Researcher: The binder covers a lysine-rich helix, a tryptophan-bearing loop and a partly hydrophobic helix on an RHS repeat-associated core domain-containing protein from Serratia.

The target sequence is MGCYLTPDPIGLAGGENPYAYVKNPLAWIDPLGLVPCPFKFSNNFETKLKKHAQDIYETSRKLGVPVAKGDKEGMKNFILSIVNDGSNLANPKFPWNTIESTSAYVKGKAVVLVNNSTNEILTFLHKDRISSFLQEAIK

The starting design, a 91-residue minibinder, is LKEIIRILRIIIRILMEAQATVENIQDNIYENMSREEAEAKDYDEGSELGKTKKILRDLEKIQNILIDIIMILLRILEKYEKLLEELEANQ

Predicted structure:
Amino acid sequence: MGCYLTPDPIGLAGGENPYAYVKNPLAWIDPLGLVPCPFKFSNNFETKLKKHAQDIYETSRKLGVPVAKGDKEGMKNFILSIVNDGSNLANPKFPWNTIESTSAYVKGKAVVLVNNSTNEILTFLHKDRISSFLQEAIK
Amino acid sequence: LKEIIRILRIIIRILMEAQATVENIQDNIYENMSREEAEAKDYDEGSELGKTKKILRDLEKIQNILIDIIMILLRILEKYEKLLEELEANQ
Repeated sequence: MGCYLTPDPIGLAGGENPYAYVKNPLAWIDPLGLVPCPFKFSNNFETKLKKHAQDIYETSRKLGVPVAKGDKEGMKNFILSIVNDGSNLANPKFPWNTIESTSAYVKGKAVVLVNNSTNEILTFLHKDRISSFLQEAIK
Repeated sequence: LKEIIRILRIIIRILMEAQATVENIQDNIYENMSREEAEAKDYDEGSELGKTKKILRDLEKIQNILIDIIMILLRILEKYEKLLEELEANQ
């Protein structure tokens, strides 16, 4: 793999190439230009958008970045904004409905689940509408 | 103790498969809905959409019950695995 799975230990964001002018020796230790693996939506994620639309509208509105009703790209962008910010990673071993490793990313009341093996975004949850046992797992 | 741990792992796996099946049924129902139907808040409960929405609510309740049972069993399994580790370390 030419990428690494979450979290992003180096924080390679922005896309510009400032490294051409950097004299900092720590920039030279960059592990061969590894970048975080891109997040992707699982198959049929548009079905998940229909299923969780009201939770997406509510949580995005409460965060001050409301997603317009029916705006599928806006919903996807909202979800991506959560997982692309590594500080939102609440639990890299979230006990979801698989034995496989799952991460939970949390911002406000929004919870986004990711398969750690594939970086697929699995589903969207509202923090207050999951079981108390799962709420404990995201602290 | 090893047998209890083995049985617990089997039960947890079966429940996880059941929970995944419930999720797949929900997803299939949503796949066959238009966006307008899926997002509708106002509908006649006796209509076809209303009956479908009730099924989805009932499936969600079943899913939450399964998740709670799985989480309780995972905590019990963790305790038994630690106990076995301690017993074997004291040999």

Modeller: All structures and binding effects here are inferred by computation, not observed. Substitutions are made in the parent, the best binder so far.

Researcher: What do aspartate 27 to threonine and lysine 41 to glutamate do?

Modeller: Predicted binding is weaker. Asp27, in the binder's first helix, forms salt bridges with target Lys48 and Lys51, whereas threonine only grazes target Thr47. Loop residue 41 rests against target Gln54 either way, so the lost charge pairing is the likelier cause.

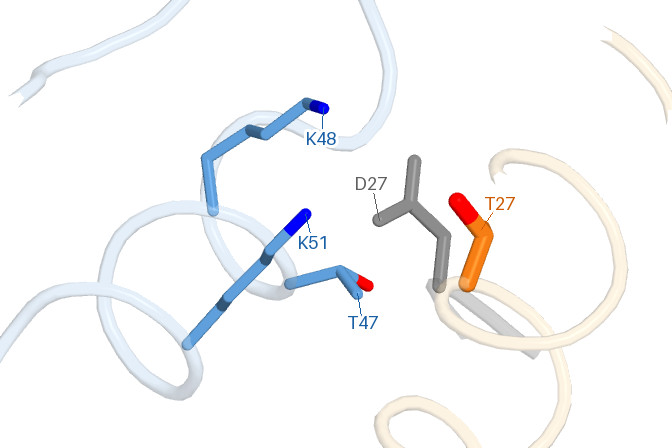
Aspartate 27 to threonine near Thr47, Lys48 and Lys51, with the old side chain gray, the new orange and target residues blue. Only one of the repeated predictions is pictured each time, with dashes for its possible hydrogen bonds; some don't hold up in repeat predictions, and the text doesn't count them.

Researcher: And glutamate 31 to glutamine?

Modeller: The score is essentially unchanged. This first-helix residue keeps its backbone hydrogen bond to target Lys50, which needs no side-chain charge.

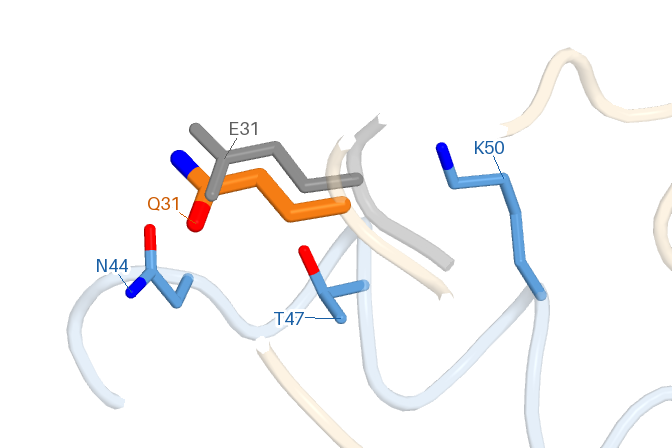
Glutamate 31 to glutamine near target Asn44, Thr47 and Lys50.

Researcher: What about aspartate 68 to asparagine, in the third helix?

Modeller: Predicted binding holds level. Asparagine still lies against target Phe133, and the lost hydrogen bond to target Ser131 seems dispensable.

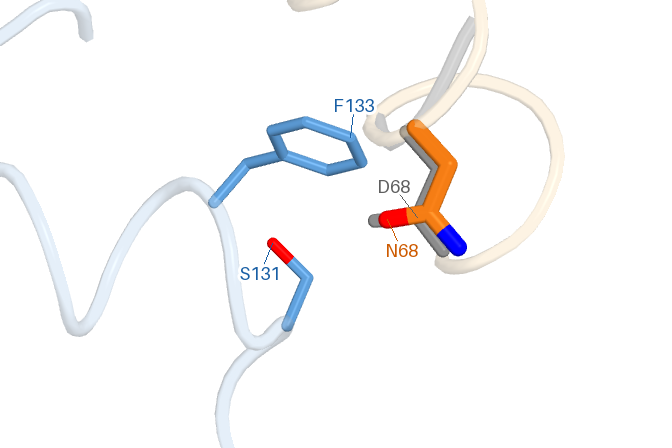
Aspartate 68 to asparagine beside target Ser131 and Phe133.

Researcher: Suppose we combine methionine 16 to tryptophan, tyrosine 30 to arginine, serine 34 to glycine and lysine 41 to glycine.

Modeller: That is expected to hurt badly, and no reliable complex emerges. The parent's Tyr30, in the first helix, leans on target Lys51, where arginine could be repelled. The glycines may also loosen the loops, and tryptophan adds bulk near target Asn97, so blame cannot be assigned.

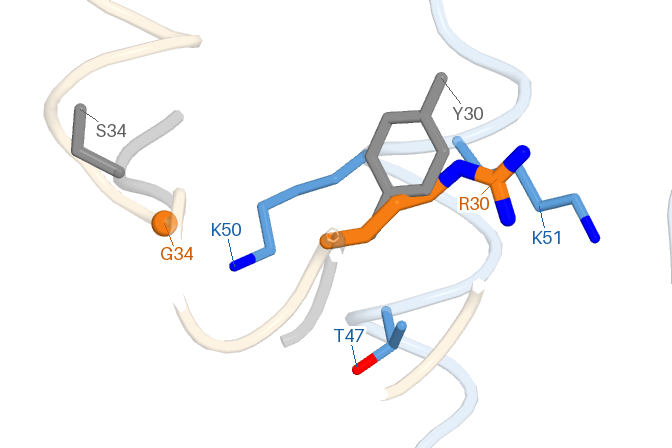
Tyrosine 30 to arginine and serine 34 to glycine, laid onto the parent's pose near target Thr47, Lys50 and Lys51.

Researcher: How does arginine 75 to lysine fare?

Modeller: It ties by the score. This third-helix position still touches target Phe133 but gives up a salt bridge to target Glu136, apparently a minor one.

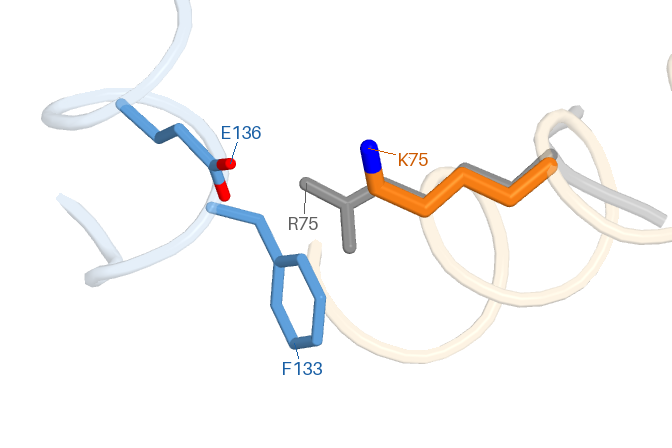
Arginine 75 to lysine beside target Phe133 and Glu136.

Researcher: And glutamate 31 to aspartate?

Modeller: Predicted binding barely moves. The shorter acid retains the backbone bond to target Lys50 and adds a hydrogen bond to target Thr47, without evident benefit.

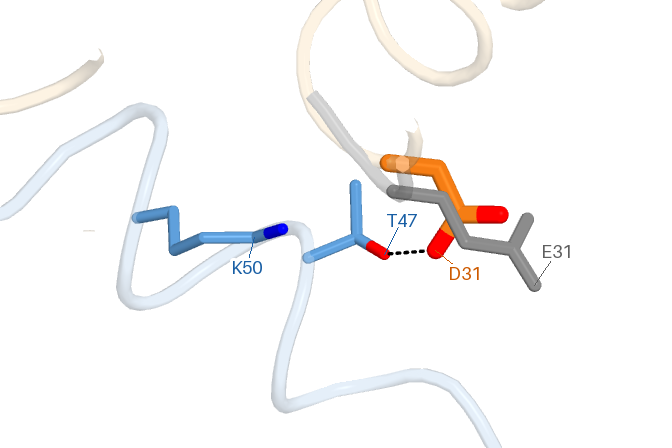
Glutamate 31 to aspartate beside target Thr47 and Lys50.

Researcher: What of glutamate 23 to lysine, tyrosine 30 to phenylalanine, glutamate 39 to threonine and arginine 75 to lysine?

Modeller: This is expected to be a far weaker binder, and its placement is uncertain. Glu23, in the first helix, pairs with target Lys48 and Lys51, so reversing its charge plausibly repels both. Lys75 is tolerated alone, but the other substitutions could contribute: Glu39 normally hydrogen-bonds to target Tyr57.

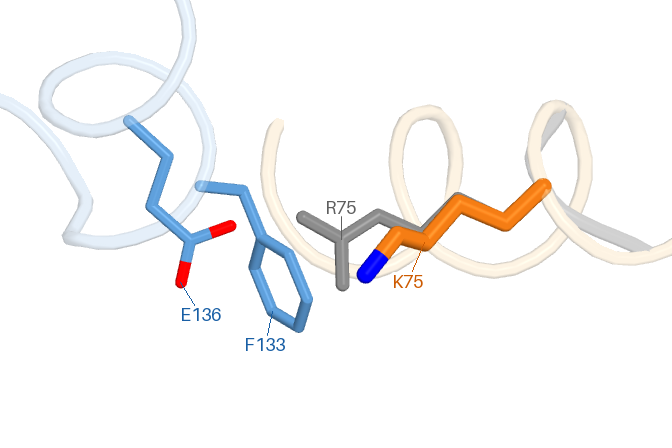
Arginine 75 to lysine, laid onto the parent's pose beside target Phe133 and Glu136.

Researcher: Consider glutamate 23 to lysine, aspartate 27 to tyrosine, methionine 33 to alanine and isoleucine 67 to proline.

Modeller: Predicted binding is much weaker, with no dependable pose. Both acids facing the target's lysines disappear. Proline may also distort the third helix where Ile67 meets target Leu134.

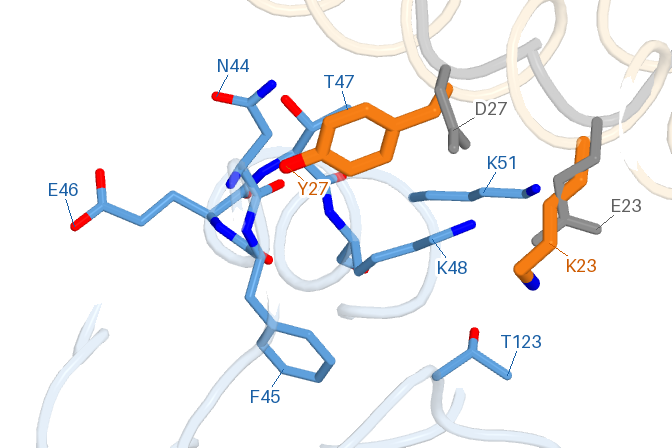
Glutamate 23 to lysine and aspartate 27 to tyrosine, laid onto the parent's pose near target Thr47, Lys48 and Lys51.

Researcher: What happens with glutamate 23 to histidine and tyrosine 30 to serine?

Modeller: The design is far inferior by the score and cannot be placed reliably. Histidine lacks the negative charge, and serine is probably too small to cover target Lys51 as the ring does. Either loss could matter.

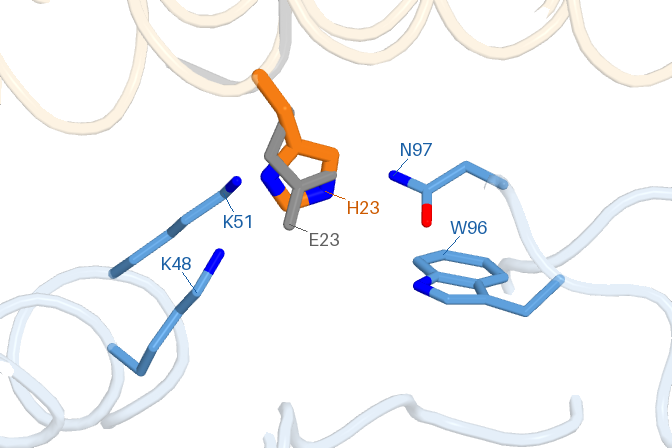
Glutamate 23 to histidine, laid onto the parent's pose near target Lys48, Lys51, Trp96 and Asn97.

Researcher: And methionine 33 to leucine?

Modeller: No real change is predicted. This loop residue hydrogen-bonds to target Lys50 through its backbone, as leucine also does.

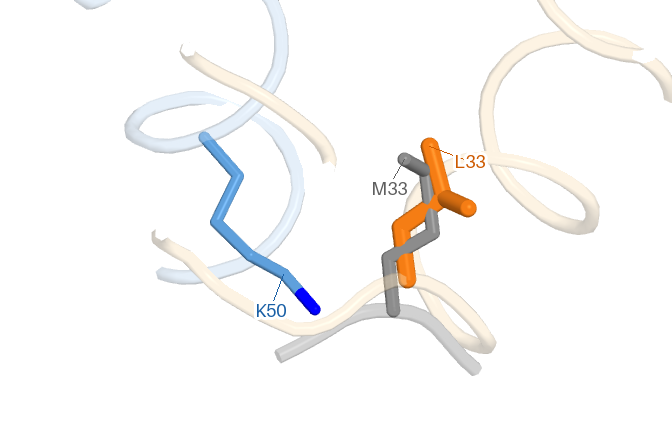
Methionine 33 to leucine beside target Lys50.

Researcher: How about tyrosine 30 to leucine with glutamate 31 to aspartate?

Modeller: The pair is expected to hurt. Leucine nestles against target Thr47, Lys50 and Lys51, but binder Glu23 loses its bridge to Lys51, and Asp31 lacks the backbone bond to Lys50. Since Asp31 alone is neutral, leucine probably unsettles its neighbours.

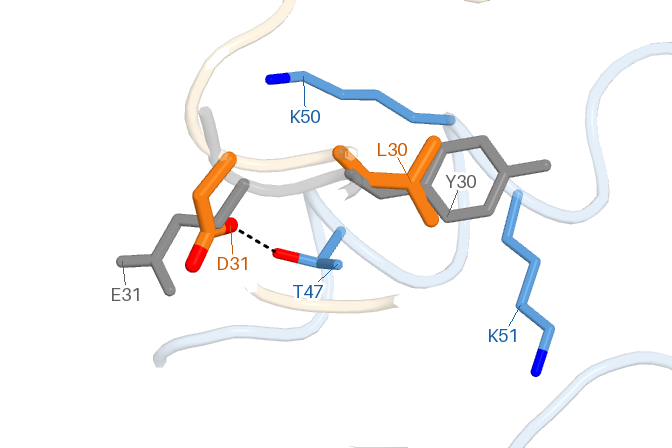
Tyrosine 30 to leucine and glutamate 31 to aspartate near target Thr47, Lys50 and Lys51.

Researcher: What do glutamine 19 to serine and arginine 35 to tryptophan give?

Modeller: Predicted binding is stronger, and this becomes the parent. Arg35, in the second helix, rests only on target Gly70. Tryptophan fits among target Glu46, Leu49, Lys50, Lys72 and Met75, hydrogen-bonding to Glu46. Its broad ring suits hydrophobic residues and lysine stems, and probably drives the gain, though it is not tested alone. Ser19, in the first helix, preserves the hydrogen bond to target Asn97.

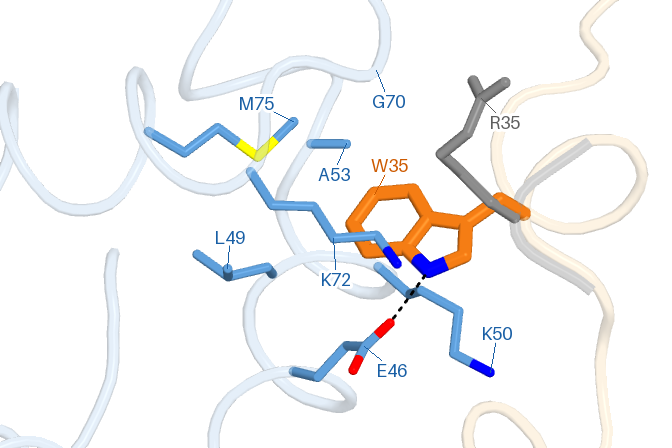
Arginine 35 to tryptophan among target Glu46, Leu49, Lys50, Gly70, Lys72 and Met75.

Researcher: What does aspartate 68 to asparagine do in this parent?

Modeller: Again the score is level. Contact with target Phe133 survives while the Ser131 bond goes, as does binder Trp35's bond to target Glu46, suggesting neither is essential.

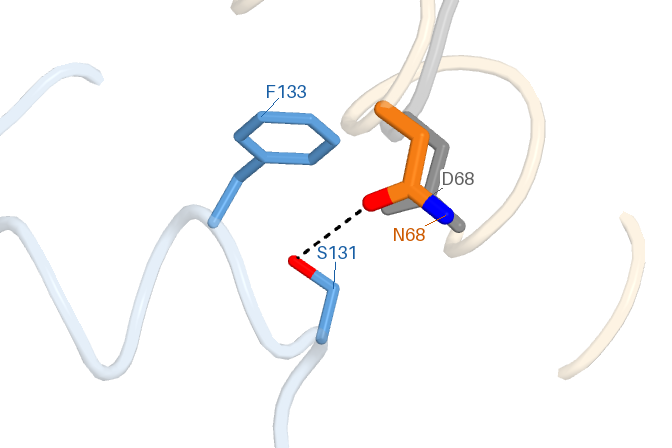
Aspartate 68 to asparagine near target Ser131 and Phe133.

Researcher: And glutamate 23 to leucine with isoleucine 72 to valine?

Modeller: Expect a weaker binder. Leucine can make neither the salt bridge to target Lys48 nor the hydrogen bond to target Asn97. Valine, in the third helix, still contacts target Phe133, which points toward the missing acid.

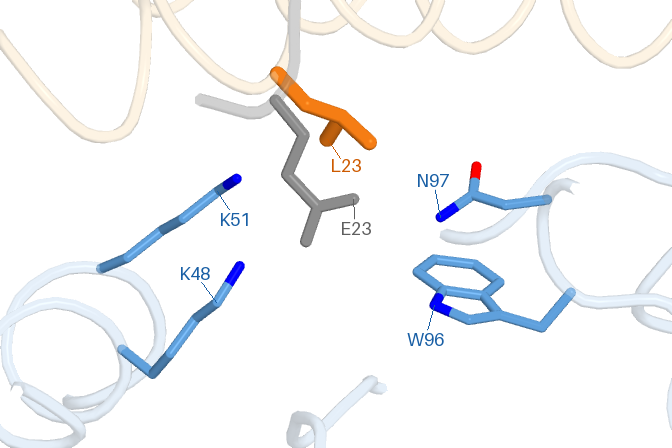
Glutamate 23 to leucine near target Lys48, Lys51, Trp96 and Asn97.

Researcher: What about methionine 71 to phenylalanine?

Modeller: It is expected to help, and is carried forward. In the third helix, methionine touches target Pro95 and Phe133, while phenylalanine meets Phe133, Leu134 and Ala137. The rigid ring seems to fill this hydrophobic patch better.

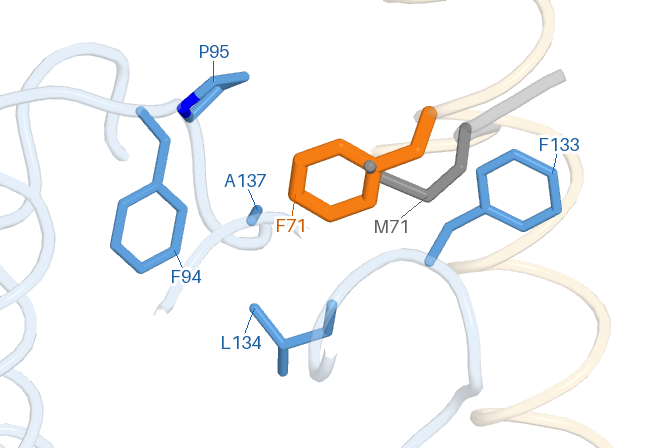
Methionine 71 to phenylalanine among target Phe94, Pro95, Phe133, Leu134 and Ala137.

Researcher: Take alanine 20 to glycine, glutamate 23 to aspartate, glutamate 60 to serine and glutamine 63 to histidine.

Modeller: The design is superior by the score and replaces the parent. Asp23 bridges both target Lys48 and Lys51, where this parent's glutamate bridges only Lys48. In the third helix, His63 lies against target Trp96 and hydrogen-bonds to Asn97, both of which glutamine merely brushes. Gly20 and Ser60 make little or no contact. Asp23 and His63 look useful, but neither is isolated.

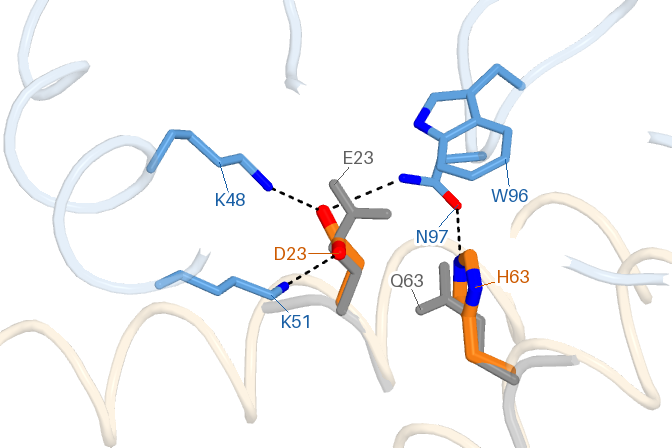
Glutamate 23 to aspartate and glutamine 63 to histidine near target Lys48, Lys51, Trp96 and Asn97.

Researcher: And glutamine 26 to tyrosine, asparagine 64 to tyrosine, isoleucine 67 to glycine and arginine 75 to aspartate?

Modeller: Predicted binding is far weaker. In the first helix, Tyr26 forfeits a hydrogen bond to target Lys51. In the third, Tyr64 trades hydrogen bonds with the backbone of target Arg129 and Ser131 for hydrophobic contacts, Gly67 abandons target Trp96, and Asp75 leaves target Phe133. The damage may be cumulative.

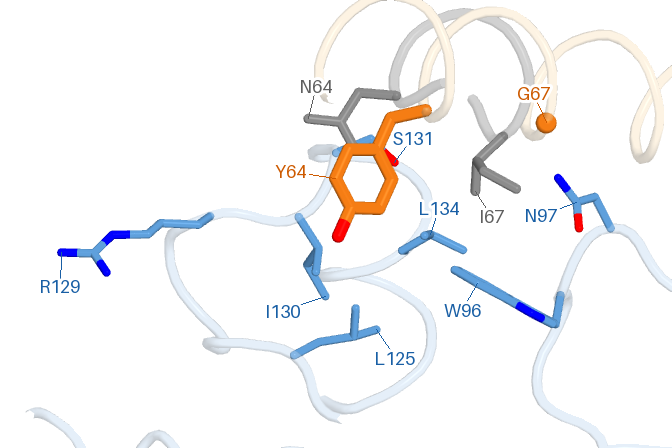
Asparagine 64 to tyrosine and isoleucine 67 to glycine near target Trp96, Asn97, Arg129, Ile130, Ser131 and Leu134.

Researcher: What about glutamate 39 to leucine and lysine 41 to isoleucine?

Modeller: The score stays about the same. Leu39, in the second helix, keeps target Lys69 but loses Ala53 and Tyr57, and Ile41 lets go of target Gln54. The contacts do not explain why this costs so little.

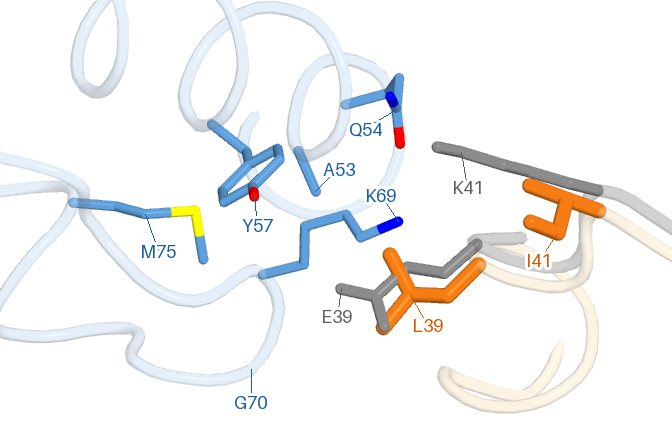
Glutamate 39 to leucine and lysine 41 to isoleucine near target Ala53, Gln54, Tyr57 and Lys69.

Researcher: Which design is best overall?

Modeller: The one carrying Ser19, Gly20, Asp23, Trp35, Ser60, His63 and Phe71. Its predicted binding is far stronger than the starting design's, and its interface is modelled with confidence.

Its sequence is LKEIIRILRIIIRILMEASGTVDNIQDNIYENMSWEEAEAKDYDEGSELGKTKKILRDLSKIHNILIDIIFILLRILEKYEKLLEELEANQ

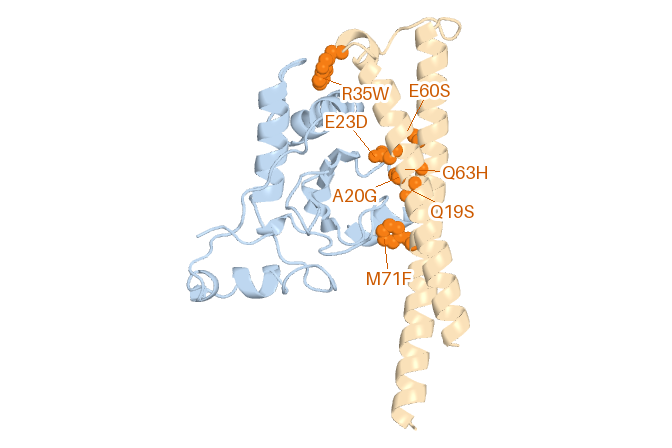
The final complex, with the target pale blue, the binder pale orange and side chains that differ from the start as orange spheres.

Researcher: So what does this target want?

Modeller: The predictions favor acids at binder positions 23 and 27, facing target Lys48 and Lys51, with Tyr30 alongside. They favor aromatic rings at 35, against target Leu49 and Met75, and at 71, against target Phe133 and Leu134. His63, Asn64 and Ile67 appear to suit the target's loops, though that evidence comes from combined substitutions. Positions 31, 33, 68 and 75 tolerate conservative changes, and 39 and 41 accept hydrophobic ones. The predictions argue against removing or reversing the acids at 23 and 27, replacing Tyr30, or putting glycine or proline at 67.